The starting design is an antibody Fv, a paired heavy and light variable domain, modelled against a pyridoxamine 5'-phosphate oxidase family protein from Reichenbachiella sp. All structures and outcomes here are computed; none has been measured in the laboratory.

Target sequence: MLGKLANDQIDNLLHGEKVGRLACQQDGMTYIVPVSYAYKGGQVYIHTSEGQKIEMMRMNPNVAFEVDRIMDMNNWQSAVLTGTYKELEGKEIEEAMLILTSRFMPFRTSETVPSKYGMEKIHFDQKPKTRSVVFKIEVLEKTGRYEKG

Starting design: VH: QVQLQESGPGLVKPSETLSLTCTVSGGSIKISGYLWGWIRQPPGKGLEWIGSIRYNGNTLYNPSLKSRVTISVDTSKNQFSLKMNSMTAADTAVYYCARHKLELIPDAFDSFLLYIDYWGQGTLVTVSS VL: QSALTQPPSVSGAPGQRVAISCTGSSANIGGGNSVHWYQQLPRTAPKLLIYGNDERPSGVPDRFSGSQSGTSASLVITGLQPEDEADYFCQSFDSSLRALVFGTGTKVTVL

Folding the sequences together gives this model.
Amino acid sequence: MLGKLANDQIDNLLHGEKVGRLACQQDGMTYIVPVSYAYKGGQVYIHTSEGQKIEMMRMNPNVAFEVDRIMDMNNWQSAVLTGTYKELEGKEIEEAMLILTSRFMPFRTSETVPSKYGMEKIHFDQKPKTRSVVFKIEVLEKTGRYEKG
Amino acid sequence: QVQLQESGPGLVKPSETLSLTCTVSGGSIKISGYLWGWIRQPPGKGLEWIGSIRYNGNTLYNPSLKSRVTISVDTSKNQFSLKMNSMTAADTAVYYCARHKLELIPDAFDSFLLYIDYWGQGTLVTVSS
Amino acid sequence: QSALTQPPSVSGAPGQRVAISCTGSSANIGGGNSVHWYQQLPRTAPKLLIYGNDERPSGVPDRFSGSQSGTSASLVITGLQPEDEADYFCQSFDSSLRALVFGTGTKVTVL
Repeated sequence: MLGKLANDQIDNLLHGEKVGRLACQQDGMTYIVPVSYAYKGGQVYIHTSEGQKIEMMRMNPNVAFEVDRIMDMNNWQSAVLTGTYKELEGKEIEEAMLILTSRFMPFRTSETVPSKYGMEKIHFDQKPKTRSVVFKIEVLEKTGRYEKG
Repeated sequence: QVQLQESGPGLVKPSETLSLTCTVSGGSIKISGYLWGWIRQPPGKGLEWIGSIRYNGNTLYNPSLKSRVTISVDTSKNQFSLKMNSMTAADTAVYYCARHKLELIPDAFDSFLLYIDYWGQGTLVTVSS
Repeated sequence: QSALTQPPSVSGAPGQRVAISCTGSSANIGGGNSVHWYQQLPRTAPKLLIYGNDERPSGVPDRFSGSQSGTSASLVITGLQPEDEADYFCQSFDSSLRALVFGTGTKVTVL
């Protein structure tokens, strides 16, 4: 059976997942990457490195965000959000970091995580221009679809 | 520079409750990237983590001690505390308060660092009748 | 029965290299949780020496280095100095216990 998710079902999916796909566009260039996120108060919070996606969103703040849960080819849910990039500063960063850290270890329940062997370590406290960014997506629209076999 | 100072009794009778307080100076306890906790070291032995708390009330406890340990925070006094019930001679140790640093690794999906970046001087607690 | 195991002691002459192993499991180091190291001088509190497997805090000499591979980590001291005589503890997070776990401790003796 194919259908559309109701708003509360979209919210349940967003609360249950930890990784989504961020899409941004600037001057005809489209960029899509997976990111870790937290969903609270109808908003999406993300902590990521400075880099090209951040520069693109500073120039064009219109973004899309996708989350899915795929059990198999006949049982899946997906949600697409559209909204606006807002880079956080000052007290808003502290509030967002509280939300983000509450969704991640050590406070999450146990689950399978991909191997971290061979991953290059990213240094936080090095230089100002290698800093991370905390931002939110101010959500404008949510749509969701599903299949249940 | 942040300083952590333990306070409480140095002697506790068997079966009684240990109560320790750590006062934080030179910095605020209300920072989401820090947890505030306790580690103990029996004389001549290794380190045992007891538990920690974030200023919003999130807690982590050593499962082996959880049934008799309560850690609390008082943000108005910039303090956090340890209560440990049913003390025995095996609980004789130096008790350290400690600032834990929680760092999310950006671009990783669920990676973090959790380590102690500042230790108090420690206070010896002896359990004796 | 500790979650992280270290040799009880290692020794070296001044100027030599010593290495301290820290062996864990898939629930901690092998599950991708970083290893941190603490130095405890006699009758003092521990202090942070290495975090995130290989990062040195400000003020820690570069003769201290850390590494991680598989379920194990290593702390290496090159150019051993008399003031390095101390106990050294590794620490990681254990995902199954939801707890910080310390290694059994290693006494470094400078001959």

Numbering runs sequentially along each chain. The heavy chain does most of the work. Its CDR-H1 and CDR-H2 lie over a helical patch of the target around E94, L98 and T101, where heavy S32 hydrogen-bonds to E94. CDR-H3 reaches further: heavy L104 sits among target M97, L100, T101 and F104, heavy D107 pairs with K53 and hydrogen-bonds to T48 and S49, and heavy F109 fills an apolar site formed by V19, P34 and V35. The light chain covers the edge, with light F93 against target M105 and P106.

Trial 1 combines heavy L60->F/heavy F109->I. In CDR-H2, L60 rests on target P106; in CDR-H3, F109 contacts V19, P34 and V35, while its backbone hydrogen-bonds to S36. The pair is predicted to be harmful, and the starting design remains the current lead. The model gives no trustworthy placement for either new side chain, so the contacts cannot explain the result.

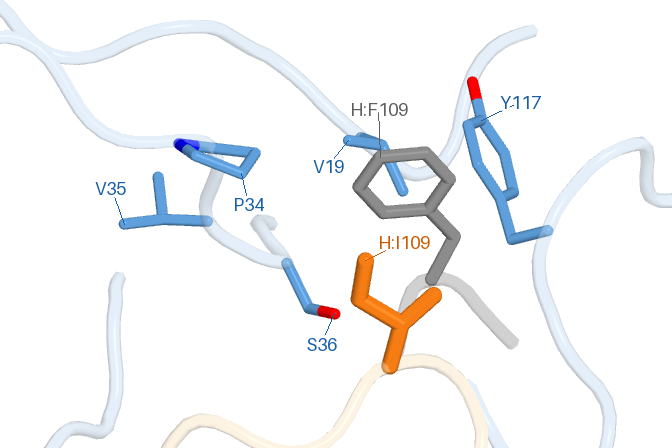
Heavy F109->I beside target V19, P34, V35, S36 and Y117, with the old side chain in gray, the new one in orange and the target in blue. In every panel, a dashed line is a polar contact in that particular model; the text counts only contacts that most of the models share.

Trial 2 turns to the light chain with light G32->R/light E55->D. Neither original residue, one in CDR-L1 and the other in CDR-L2, has a steady target contact. Predicted binding is essentially unchanged, and the substitutions are not carried forward. The new D55 forms a salt bridge with target K127, but R32 only grazes V113, P114, S115 and G118. The binder also shifts, and heavy F109 loses its backbone bond to S36, which may offset the gain.

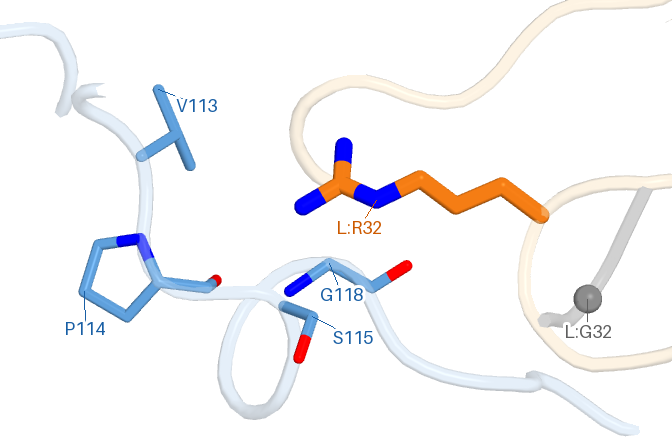
Light G32->R near target V113, P114, S115 and G118, with the old binder laid onto the new pose.

Trial 3 is heavy R54->Q/light S95->D. In CDR-H2, R54 lies against target L98 and F107 and hydrogen-bonds to T101 and S102; in CDR-L3, S95 only brushes M105. The calculation favors this pair, which becomes the current lead. Q54 keeps L98, F107 and the bond to T101, while heavy N56 and N58 take over bonding to S102. D95 forms a salt bridge with target K121, a plausible source of gain from opposite charges, though the trial does not separate the two substitutions.

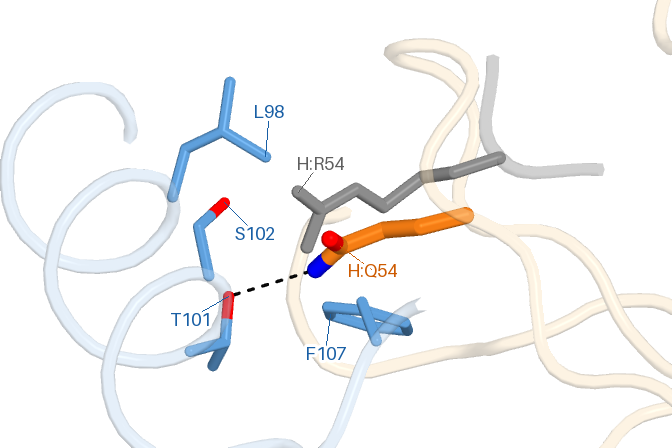
Heavy R54->Q with target L98, T101, S102 and F107.

Trial 4 joins heavy A108->M/light E55->D/light R98->L. The backbone of A108 hydrogen-bonds to target S36, E55 grazes K127, and R98 lies on P106 while its side chain bonds to the backbone of P106 and F107. Together the changes are predicted to be harmless but no better, so the current lead stands. M108 finds no steady partner, D55 regains the salt bridge with K127, and L98 of the light chain keeps only the contact with P106. The new charge pair may balance the lost hydrogen bonds.

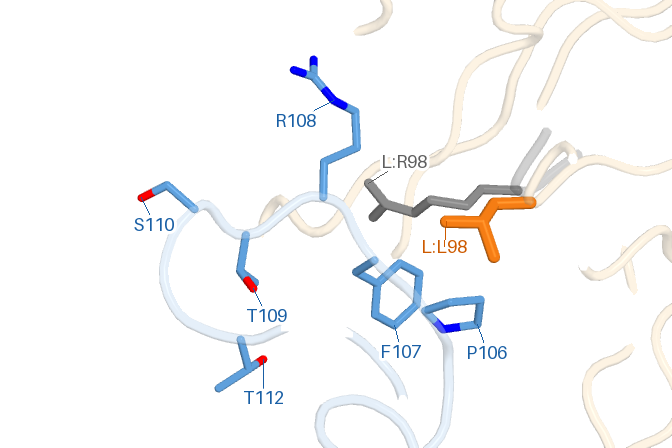
Light R98->L among target P106, F107, R108, T109, S110 and T112.

Trial 5 is heavy L104->Y/heavy L114->M, both in CDR-H3. L104 is set against target L100 and T101, whereas L114 just reaches M105. The calculation strongly disfavors the pair, and the lead is kept. Neither new residue is placed reliably. One possible reason is that tyrosine's larger, more polar side chain suits the space around L100 poorly, but L114->M could also contribute.

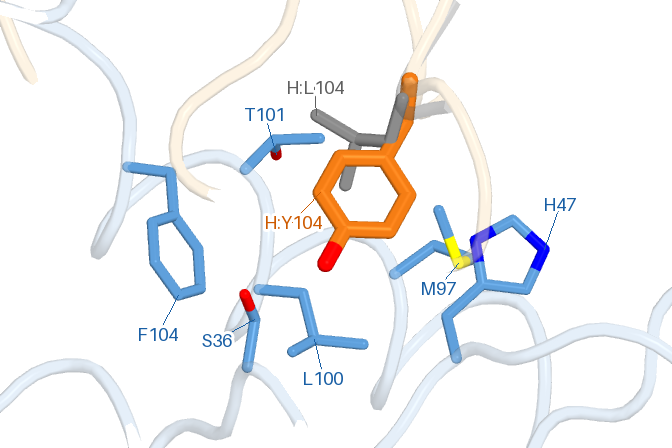
Heavy L104->Y near target S36, H47, M97, L100, T101 and F104.

Trial 6 tests heavy F112->N/light Y51->F. F112 covers target M105; Y51, a framework residue, has no steady target contact. The combination is expected to hurt, and it is set aside. N112 merely skims F104, and F51 remains without a partner. The binder shifts, bringing heavy L35 and Q54 onto M105. Replacing an aromatic ring with a small polar group probably weakens the apolar contact at M105.

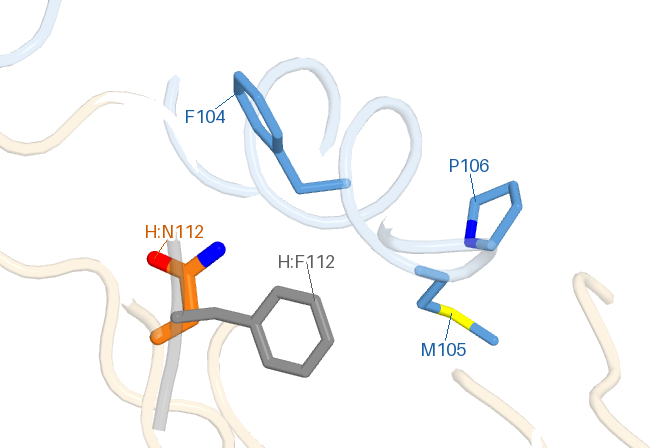
Heavy F112->N with target F104, M105 and P106.

Trial 7 brings together heavy D110->G/light Y51->N/light E55->D. D110 lightly touches target K18, S115 and K121, Y51 has no steady contact, and E55 grazes K127. Predicted binding is improved, and all three substitutions enter the current lead. G110 makes only slight contact with S36, F104 and K121, N51 has no steady partner yet, and D55 settles against K127. These contacts explain little of the gain. E55->D brought no net benefit in two earlier combinations, but that does not show which change matters here.

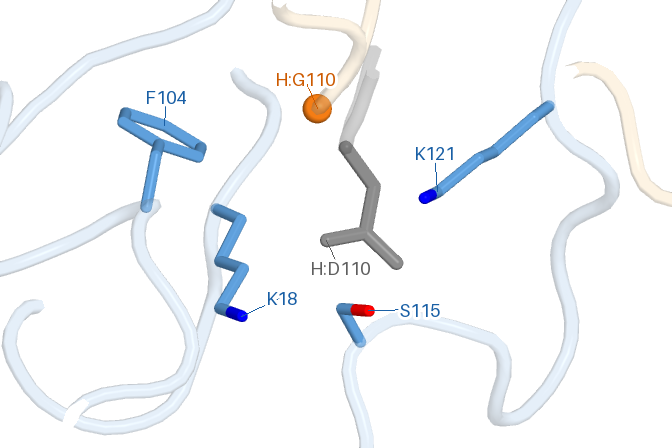
Heavy D110->G near target K18, F104, S115 and K121.

Trial 8 returns to the tip of CDR-H3 with heavy A108->S/heavy F109->L. A108 has its backbone bond to target S36, and F109 touches V19, P34, V35 and M119. This pair is disfavored by the calculation, leaving the lead unchanged. S108 keeps the bond to S36; L109 keeps V19, P34 and V35 and adds a backbone bond to S36, but loses M119. Leucine, lacking the aromatic ring, probably fills the apolar site less fully. Contacts elsewhere, including light N33 with K121, also disappear.

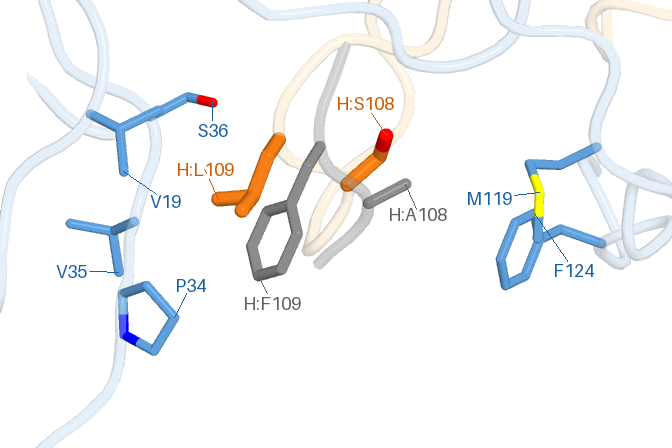
Heavy F109->L and heavy A108->S with target V19, P34, V35, S36, M119 and F124.

Trial 9 pairs heavy F109->I/heavy F112->Y. F109 occupies the same apolar site, and F112 lies on target M105 and P106. Together they are predicted to be strongly harmful and are not adopted. I109 loses M119; Y112 gives up M105 but keeps P106 and gains a hydrogen bond to K121. Heavy Q54 also loses L98 and F107. The new polar bond evidently does not make up for the lost apolar contact.

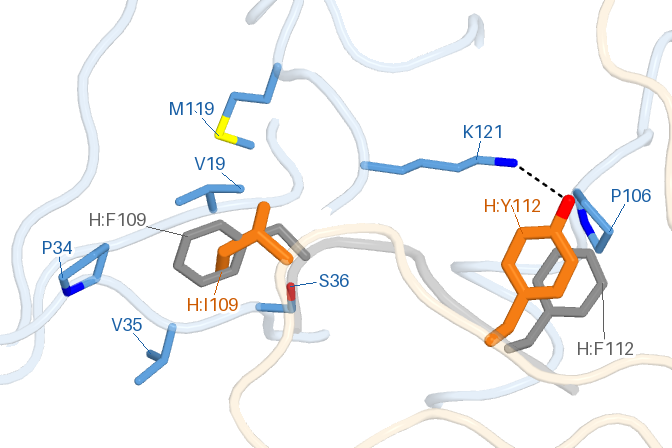
Heavy F109->I and heavy F112->Y with target V19, P34, V35, S36, P106, M119 and K121.

Trial 10 consists of heavy L102->I/light S34->A. L102, in CDR-H3, packs against target T101 and M105, while S34, in CDR-L1, has no steady contact. The pair is predicted to be helpful and becomes the current lead. I102 keeps both partners, A34 now grazes F124, and heavy L114 gains M105. Removing a polar hydroxyl near an aromatic residue may help, but the contacts do not show how the gain is shared.

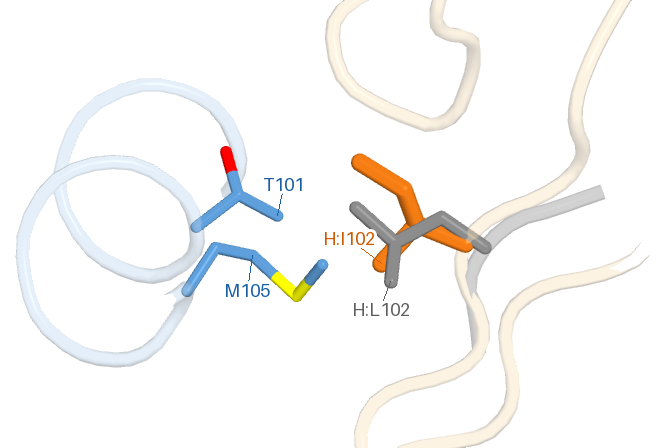
Heavy L102->I against target T101 and M105.

Trial 11 is heavy L60->F/heavy I102->L, the second substitution restoring the starting residue. L60 contacts target P106 and F107; I102 contacts T101 and M105. Predicted binding is reduced, so both are dropped. F60 exchanges P106 for M105, and L102 even adds P106. Meanwhile heavy Y55 loses a hydrogen bond to E94 and heavy N58 loses one to S102. The bulkier phenylalanine may disturb its polar neighbors.

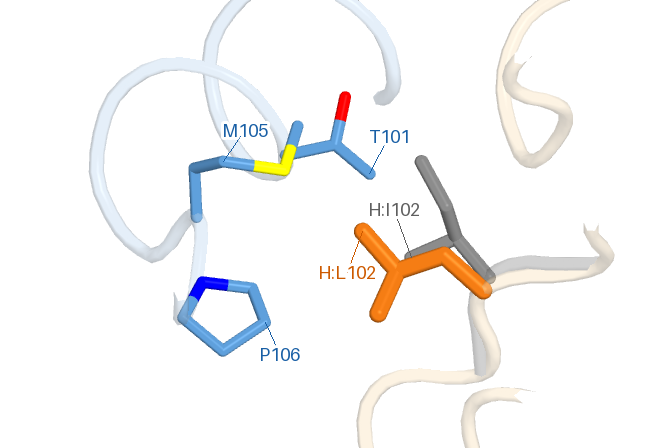
Heavy I102->L with target T101, M105 and P106.

Trial 12 examines heavy S32->F/heavy T59->E. S32 hydrogen-bonds to target E94 and to the backbone of L98, and touches M97 and L98; T59 pairs with R108 backbone to backbone. The result is expected to hurt, and the lead does not change. F32 spreads over M97, L98 and T101 but loses every hydrogen bond of S32. E59 keeps the backbone pairing and adds a salt bridge with R108. That extra charge pair apparently cannot repay the lost polar contacts.

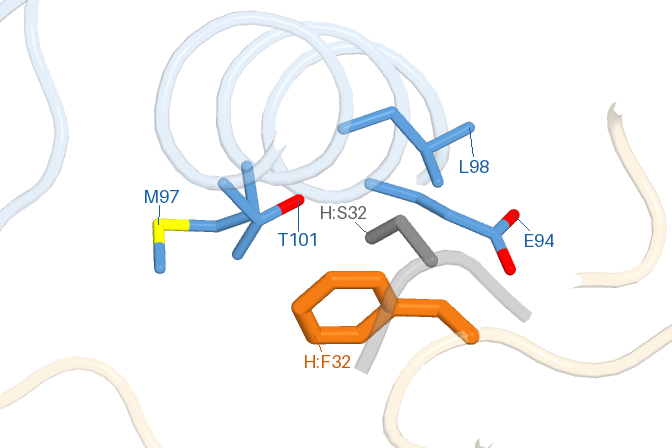
Heavy S32->F beside target E94, M97, L98 and T101.

Trial 13 applies heavy I102->L/heavy G110->D/light R98->G. I102 rests on target T101 and M105, G110 skims S36, F104 and K116, and R98 lies on T112. The calculation disfavors the set, which is discarded. L102 retains only T101, D110 forms a salt bridge with K18, and light G98 just reaches P106 and R108. Glycine has no side chain to replace arginine's contact, a likely part of the loss, but the three effects remain entangled.

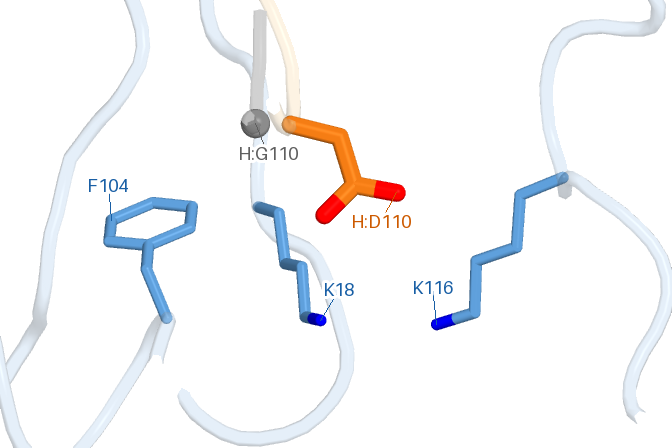
Heavy G110->D near target K18, F104 and K116.

Trial 14 changes heavy A108->M/heavy S111->T. A108 barely meets target S36, and S111 barely meets K121. Predicted binding is improved, making this the current lead. M108 now packs on I122, while T111 hydrogen-bonds to the backbone of I122 and contacts F124. Heavy F109 also reaches I122, light G32 pairs with the backbone of F124, and light N51 bonds to K127. The added apolar surface beside I122 and F124 probably helps.

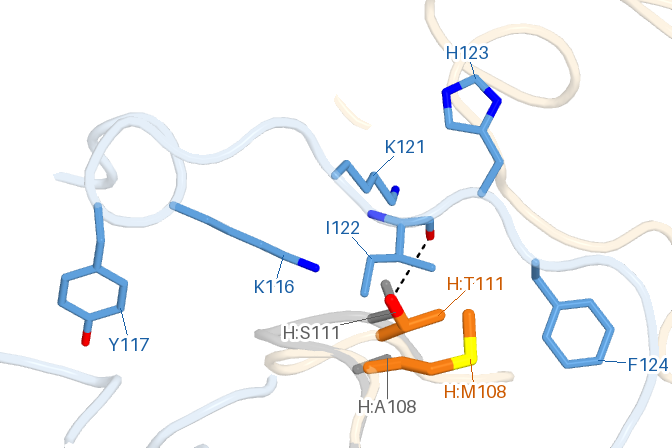
Heavy A108->M and heavy S111->T with target K116, Y117, K121, I122, H123 and F124.

Trial 15 introduces heavy S32->D/light G52->P. S32 again bonds to target E94 and the backbone of L98; G52, in CDR-L2, grazes F124, D125 and Q126. The pair is strongly disfavored by the calculation and goes no further. D32 keeps only its contact with L98, although P52 now packs on F124. The binder shifts, and heavy Q54 loses L98 and T101. Placing a negative charge near the like-charged E94 is a probable cause.

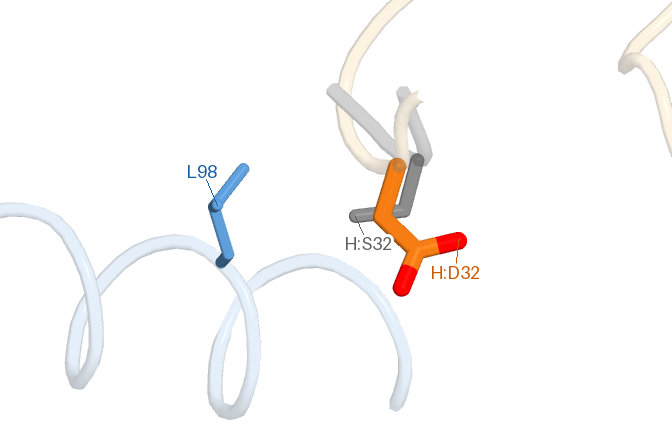
Heavy S32->D beside target L98, with the old binder laid onto the new pose.

The overall best is the design from trial 14, predicted to be far better than the start. It carries heavy R54->Q/L102->I/A108->M/D110->G/S111->T and light S34->A/Y51->N/E55->D/S95->D.

Final design: VH: QVQLQESGPGLVKPSETLSLTCTVSGGSIKISGYLWGWIRQPPGKGLEWIGSIQYNGNTLYNPSLKSRVTISVDTSKNQFSLKMNSMTAADTAVYYCARHKIELIPDMFGTFLLYIDYWGQGTLVTVSS VL: QSALTQPPSVSGAPGQRVAISCTGSSANIGGGNAVHWYQQLPRTAPKLLINGNDDRPSGVPDRFSGSQSGTSASLVITGLQPEDEADYFCQSFDDSLRALVFGTGTKVTVL

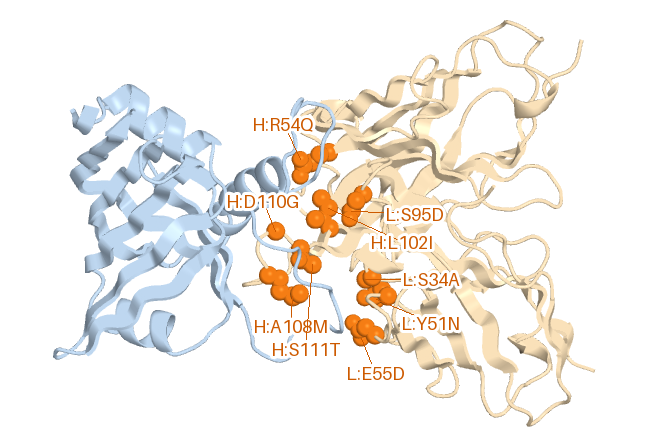
The whole final complex, with the target in pale blue, the binder in pale orange and the side chains that differ from the start as orange spheres.

The predictions favor a binder that matches each part of this target separately. Over the helical patch, heavy position 32 wants a small, neutral, polar residue: serine bonds to target E94, and both the phenylalanine and aspartate combinations fare worse. Heavy Q54, N56 and N58 supply further polar contacts at T101 and S102. Heavy 104 appears to need an apolar side chain such as leucine, and heavy 109 and 112 appear to need phenylalanine, since every combination replacing them scores worse. Heavy L60 is also best left alone. Isoleucine at heavy 102 is favored over leucine, though never tested by itself and without a clear contact-based reason.

Near target I122 and F124, methionine at heavy 108 and threonine at heavy 111 do well together; methionine at 108 brought no gain in an earlier combination, so its surroundings matter. On the light chain, acidic residues at 55 and 95 suit target K127 and K121. Charge alone is no guarantee: salt bridges at heavy 59 and 110 appear in combinations that lose. What to avoid, on this evidence, is shrinking the aromatic anchors, adding bulk or negative charge beside E94, and trading established contacts for a single new polar one. Because substitutions were always combined, these remain preferences, not proven individual effects.